Biochemist: The target is a bacterial YdhG-like domain-containing protein: MTNRNKAVDAFMKTLEHPRKAEVERIRALILGLDKDIQERIKWNAPSFGPGQEDRVTFRLAPKGKLQLIFHRGAKAKDAAGFAFEDPSGLLQWAAKDRAVLELGEAEAVKPQVLGELVRRWMAATREG

The starting binder is a nanobody: EVQLVESGGGLVQAGGSLRLSCVASGILFRRFGMAWYRQPPGNERDWVATISRGGTSYADSVKGRFTVSRDNAKNTLYLQMNSLEPEDTATYYCWDAYYDIWGQGTLVTVSS

In silico complex, binder last:
């Protein structure tokens, strides 16, 4: 994968997480969606987005937690006109433009469903 | 084993109503979102409606005419279809996104 980042590789090498293998699989899935997706470490976890932006970020704390946070970056944006349709119904909304996807409960979310959800979020938030 | 079974389809005149059911087995029904899709003859499957913990959503073509609901005690998803039009003719499927499973479908035919 040409969009891998050495800082994220180093982070993953030393990561102590019971679901580390699943984190690596999801990382690879997200990076494989589009070569324009870049990765970095934010909020003490792998984070993904087009260019220099962060849009989907792991939440790995407390230890054993495995979530993806769907967001529009660190800077506040006007959410009043923001809308995103989620036909899967898997996103748990914390705000109009911020949602949580629980990963790795007893049954894993299917890769095709996860990949499509991330792809659509990246597209919907590409300009902000 | 997780399974979805749709029912309630049939022939109905334009302007009429139908209620579709989708019975789910092996699923913690209230936990995740479920959706209705439809496949018109000779066309691709189109999203119709979703119900989740956060509420309901609808495709523009069905807003105000269709209502998705669920009964957790019966593990059943419903689609109430009112003011039906010939363009609503399709095979209707329920989908569980978490398990990525589909029912076998139930045919709805709306005559003019």

Where do they meet?

Structural biologist: At two target loops, Glu85 to Leu90 and Glu107 to Lys110, and the helical residues Gln112 and Val113. The binder meets the first loop with Phe32 in CDR1, framework Trp47, Thr50 and Ser52 in CDR2, and Trp95 and Ala97 in CDR3. Its Tyr98 and Asp100 meet the second loop, while Trp95 and Asp100 also reach the helix. Numbering is sequential along each chain. All the structures and binding outcomes here are computed rather than measured.

Biochemist: Does S52D improve binding over the starting design?

Structural biologist: No, predicted binding declines sharply. Ser52 lies against target Gly89, and the mutant has no reliable pose. A charged carboxylate may be hard to accommodate so close to the loop's backbone.

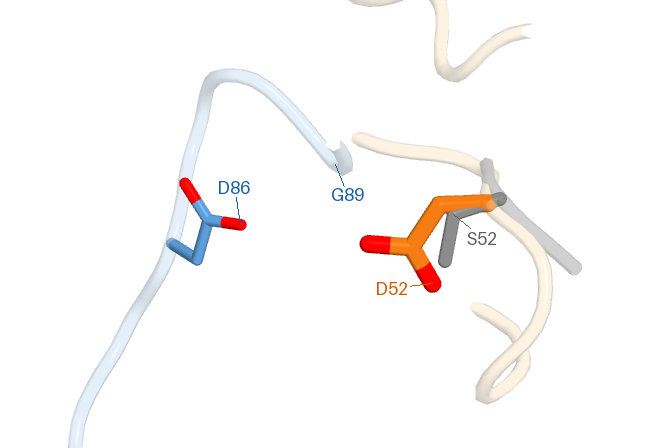
S52D laid onto the earlier pose near target Asp86 and Gly89, with the old side chain gray, the new one orange and target residues blue. Dashes in these pictures mark polar contacts in a single prediction; the discussion ignores those that don't recur across predictions.

Biochemist: How do A35V, S52H and Y58F together affect recognition?

Structural biologist: Predicted recognition suffers badly, and the binder cannot be placed with confidence. Ala35 and Tyr58 originally just graze target Pro87 and Glu85, respectively. Histidine might crowd target Gly89 where serine fits, but no single substitution can be blamed.

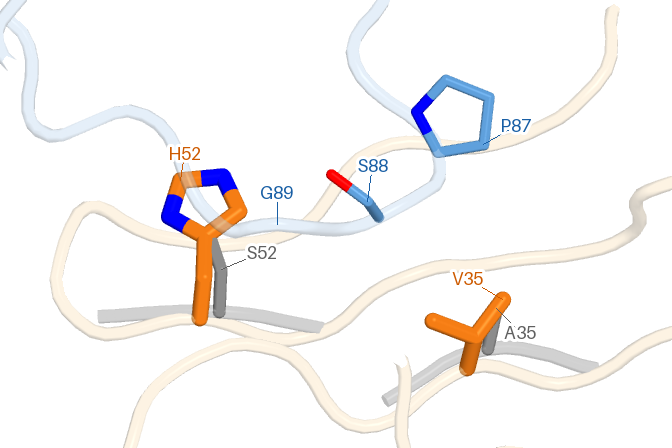
A35V and S52H with target Pro87, Ser88 and Gly89.

Biochemist: What would you anticipate from L28I, Y98L and Y99S?

Structural biologist: A predicted improvement, making this the running best. Tyr98 rests against target Glu107 and hydrogen-bonds to its backbone, whereas Leu98 meets target Val109. Binder residue 28 makes no consistent contact either way, and residue 99 stays marginal. Pairing leucine with valine is a plausible hydrophobic gain, though the three substitutions share the result.

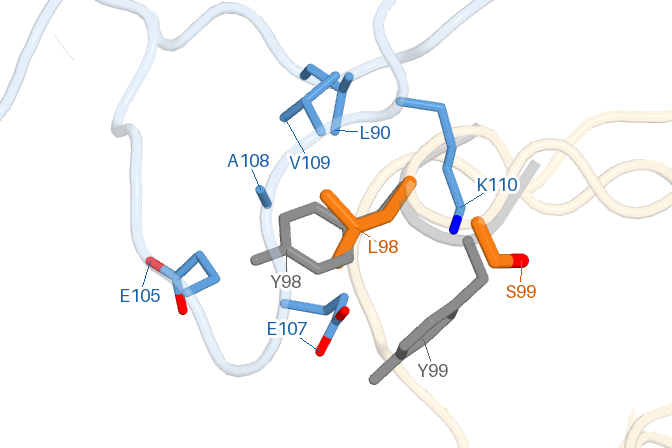
Y98L and Y99S with target Leu90 and Glu107 through Lys110.

Biochemist: Is M34L tolerated without loss of affinity?

Structural biologist: Yes, and predicted affinity even improves, so it is carried forward. Neither side chain at this CDR1 position consistently touches the target, so the contacts don't explain the gain.

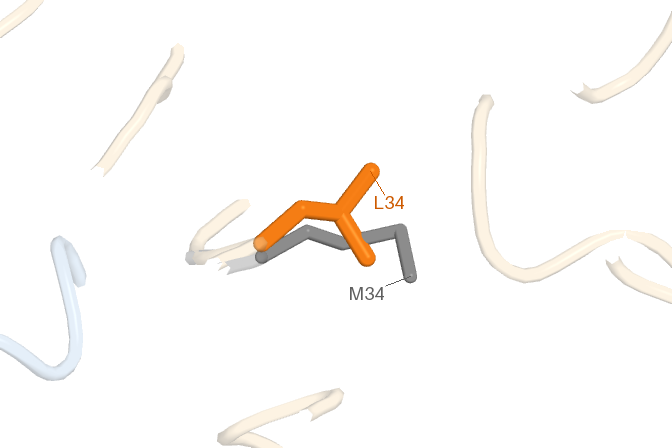
M34L, with no target residue close enough to draw.

Biochemist: Do L98N, S99T and D100A improve on the running best?

Structural biologist: No, predicted binding is on a par, and they aren't kept. Leu98 now lies against target Glu107 and Val109, while Asn98 only brushes Ala108 and Lys110. Binder residue 99 remains peripheral, and Ala100 meets target Gln112 in place of Lys110 and Val113. CDR1 may compensate: Arg31 gains hydrogen bonds to the target backbone at Glu102 and Glu107, and binder Phe32 also reaches Glu107.

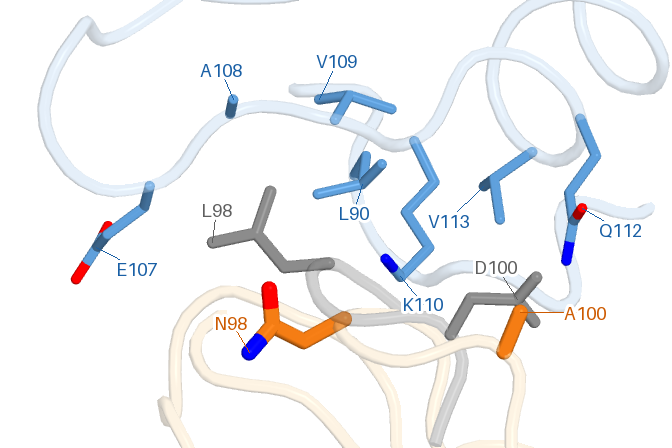
D100A and L98N with target Glu107 through Lys110, Gln112 and Val113.

Biochemist: What does D100Y do to recognition?

Structural biologist: Predicted recognition suffers greatly. Tyrosine keeps aspartate's contacts with target Lys110 and Val113 and adds Gln112. Lost charge alone is an unconvincing explanation, since the previous mutant tolerates alanine here. The ring's bulk may be the trouble.

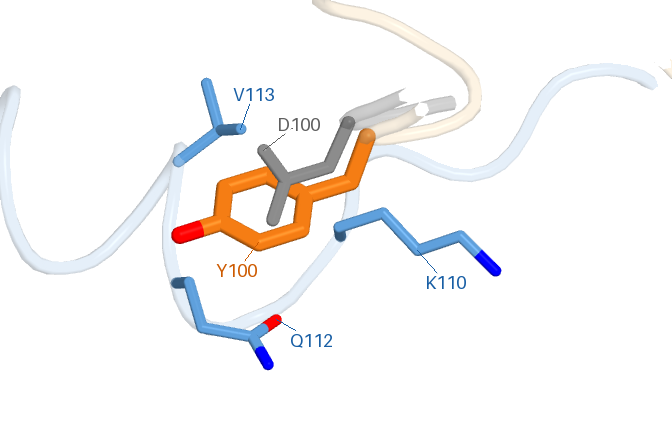
D100Y with target Lys110, Gln112 and Val113.

Biochemist: What outcome would you expect from A97M?

Structural biologist: A steep predicted decline, with no dependable pose. Ala97 tucks its methyl group against target Ser88 and Leu90, where a long side chain probably lacks room.

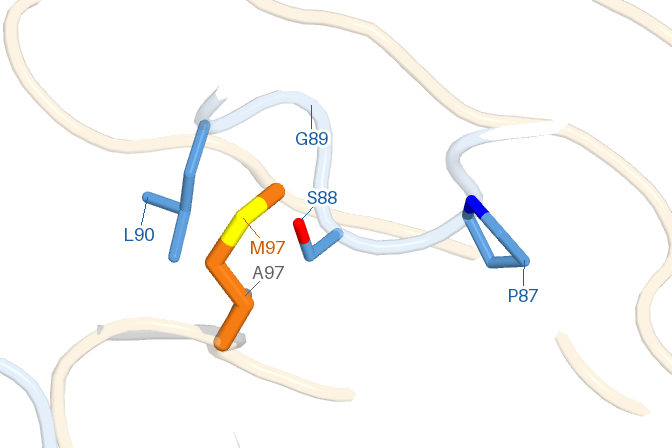
A97M laid onto the earlier pose, with target Pro87 through Leu90.

Biochemist: Does affinity hold up with S57K?

Structural biologist: Yes, predicted affinity is essentially unchanged, and the running best keeps serine. Neither residue at this CDR2 position has a stable target contact. Elsewhere, binder Arg53 gains a hydrogen bond to target Gln92, while binder Arg31 loses a salt bridge with target Glu107.

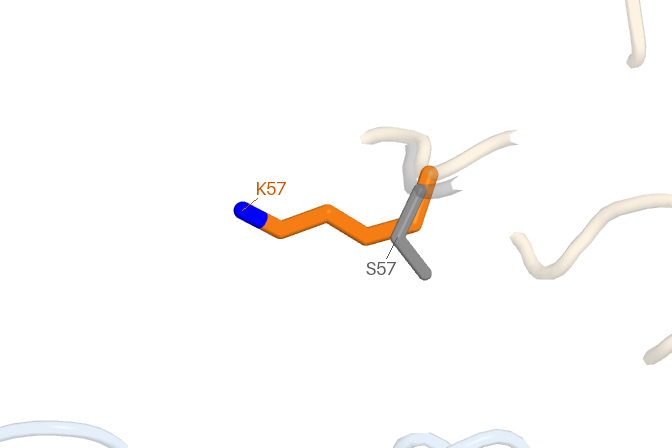
S57K, with no target residue near enough to show.

Biochemist: Does L98N alone bind better than the running best?

Structural biologist: No, modelled binding is comparable, so leucine stays. Asparagine trades packing against target Glu107 and Val109 for glancing contacts with Ala108 and Lys110, and binder Asp100 loses its contact with Lys110. Meanwhile, binder Phe29 and Phe32 reach target Glu107, and binder Arg31 hydrogen-bonds to the backbone of target Glu102. Those gains may offset the losses.

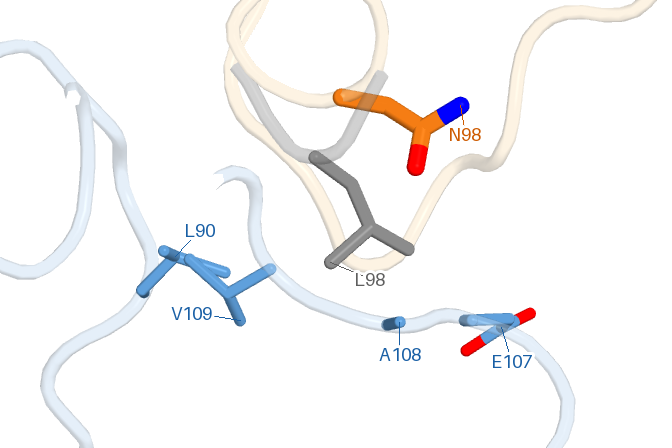
L98N with target Leu90, Glu107, Ala108 and Val109.

Biochemist: How does W95R affect recognition?

Structural biologist: Predicted recognition is far poorer. Trp95 presses against target Ser88, whereas arginine merely skims Val113. Binder Leu98 gains contact with target Leu90, but the Arg31 salt bridge disappears, and binder Asp60 approaches the similarly charged target Glu85. A flexible, charged chain probably cannot replace the broad indole surface.

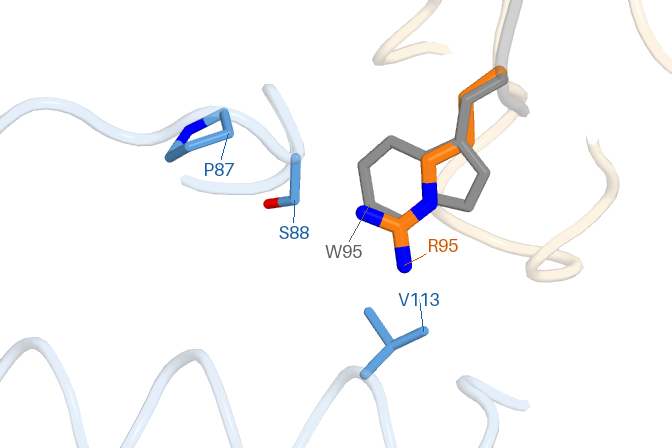
W95R with target Pro87, Ser88 and Val113.

Biochemist: What would you anticipate for R30K?

Structural biologist: An improvement in predicted binding, and Lys30 joins the running best. Both CDR1 side chains are positive and neither holds a target contact, so the interface offers no explanation.

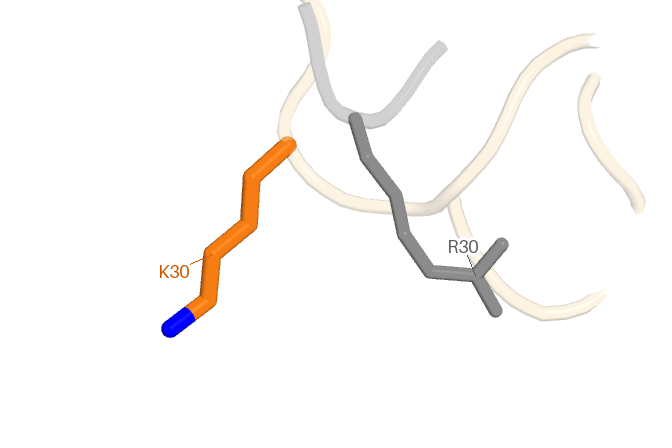
R30K, with no target residue within drawing range.

Biochemist: Is G54D tolerated?

Structural biologist: Yes, with computed affinity about the same, so it isn't adopted. Gly54 in CDR2 has no regular partner, while aspartate lies against target Trp93 and hydrogen-bonds to its backbone. The cost of stripping water from the carboxylate may cancel that benefit.

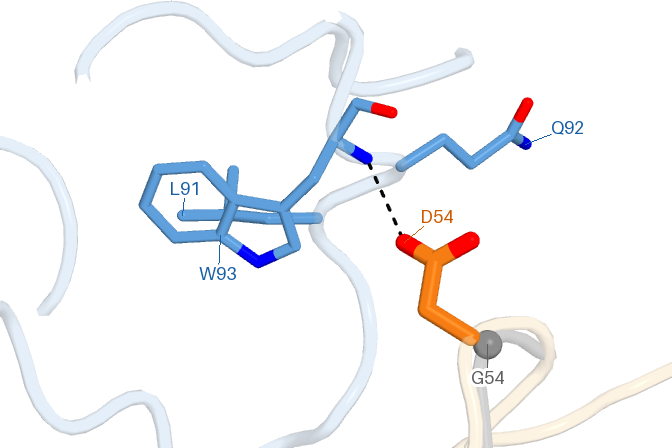
G54D with target Leu91, Gln92 and Trp93.

Biochemist: Does F32P improve on the running best?

Structural biologist: Yes, predicted binding improves, and proline is kept. In the running best, Phe32 only grazes target Leu90, whereas Pro32 sits against it. The compact, rigid ring may shape CDR1 to suit that leucine. The gain comes even though binder Arg53 loses contact with target Gln92 and binder Asp96 nears the likewise negative target Glu107.

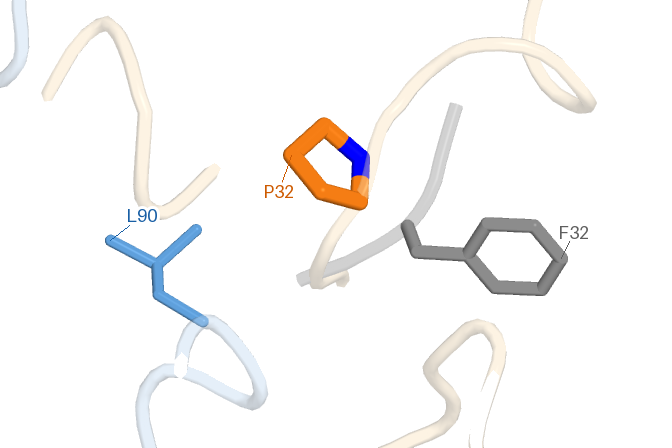
F32P with target Leu90.

Biochemist: What is the effect of Y58P on recognition?

Structural biologist: Modelled recognition suffers severely. Tyr58's faint contact with target Glu85 goes, and binder Pro32 parts from target Leu90. New contacts, from binder Arg53 to target Gln92 and binder Leu98 to target Leu90 and Lys110, don't rescue it. Proline lacks a backbone NH and may distort the strand at the end of CDR2.

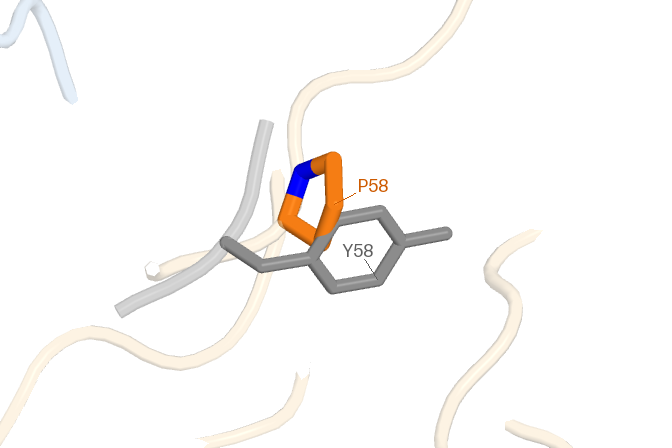
Y58P, with no target residue close enough to draw.

Biochemist: What would you expect from the reversion L98Y?

Structural biologist: A large predicted decline. Tyrosine keeps leucine's target partners, Glu107 and Val109, adds Leu90 and Ala108, and hydrogen-bonds to the backbone at Gly104 and Glu107. Its own backbone also bonds to that of target Lys110. Yet binder Pro32 loses its hold on Leu90, so the ring may displace CDR1. More contacts need not mean a better fit.

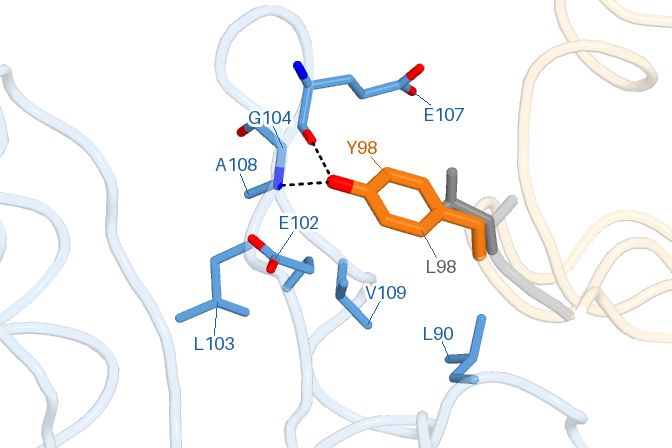
L98Y with target Leu90, Gly104 and Glu107 through Val109.

Biochemist: Is returning to methionine with L34M tolerated?

Structural biologist: Yes, predicted affinity is about level, and Leu34 stays. Both residues just brush target Ser88. Leucine's earlier advantage doesn't show here, so it may depend on the surrounding sequence.

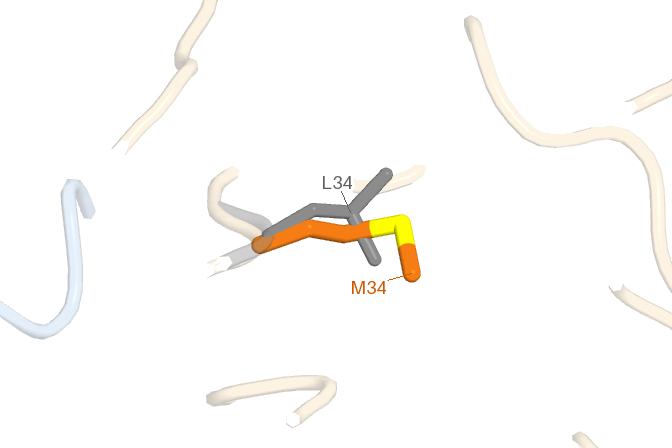
L34M, with no target residue near enough to show.

Biochemist: Does L34Q improve binding?

Structural biologist: No, predicted binding falls steeply. Glutamine skims target Ser88 just as leucine does, and binder Asp96 is no longer near target Glu107, neither of which explains the loss. Position 34 usually faces a nanobody's core, where a polar amide would fit less well than leucine or methionine.

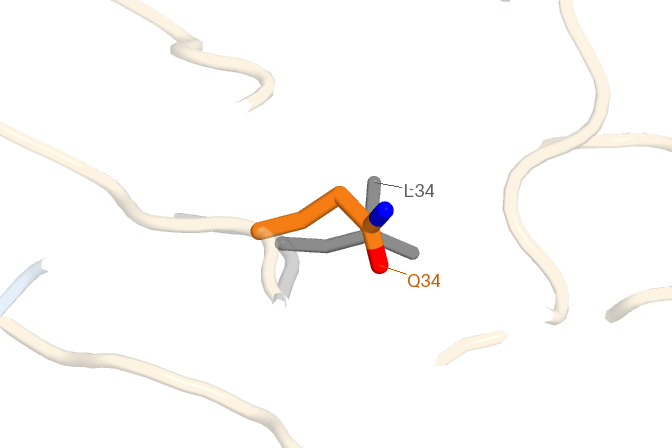
L34Q, with no target residue within drawing range.

Biochemist: How does A97F affect recognition?

Structural biologist: Predicted recognition suffers heavily, and no trustworthy pose emerges. As with methionine, the likely cause is too much bulk where alanine fits against target Ser88 and Leu90.

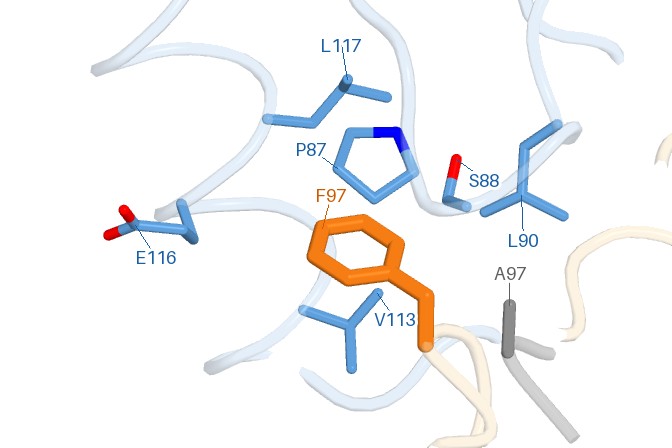
A97F with target Pro87, Ser88, Leu90 and Val113.

Biochemist: Which design is best overall?

Structural biologist: The one carrying L28I, R30K, F32P, M34L, Y98L and Y99S: EVQLVESGGGLVQAGGSLRLSCVASGIIFKRPGLAWYRQPPGNERDWVATISRGGTSYADSVKGRFTVSRDNAKNTLYLQMNSLEPEDTATYYCWDALSDIWGQGTLVTVSS

It is predicted to bind far better than the starting design, with a confidently modelled interface.

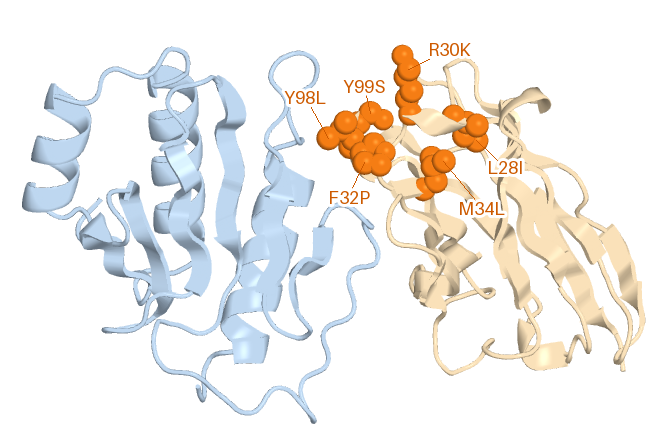
The whole final complex, with the target pale blue, the binder pale orange and side chains that differ from the start as orange spheres.

Biochemist: So what does this target want from a binder?

Structural biologist: The predictions favor a close fit around its first loop. That means small binder residues, Ser52 against target Gly89 and Ala97 against Ser88 and Leu90, along with the binder's broad Trp95 on Ser88 and compact Pro32 on Leu90. Binder Trp47 and Thr50 cover target Pro87, with Thr50 bonding to its backbone, although no mutant tests them.

At the second loop and helix, they favor binder Leu98 against target Glu107 and Val109, with asparagine a comparable alternative, and a modest side chain such as Asp100 beside target Lys110 and Val113. Binder Arg31 forms a salt bridge with target Glu107, though one mutant loses it at no apparent cost. Behind the interface, they favor a hydrophobic binder residue at 34 and, for unclear reasons, lysine at 30.

In the binder, the predictions argue against bulk at 97, tyrosine at 98 or 100, aspartate at 52, arginine at 95, glutamine at 34 and proline at 58.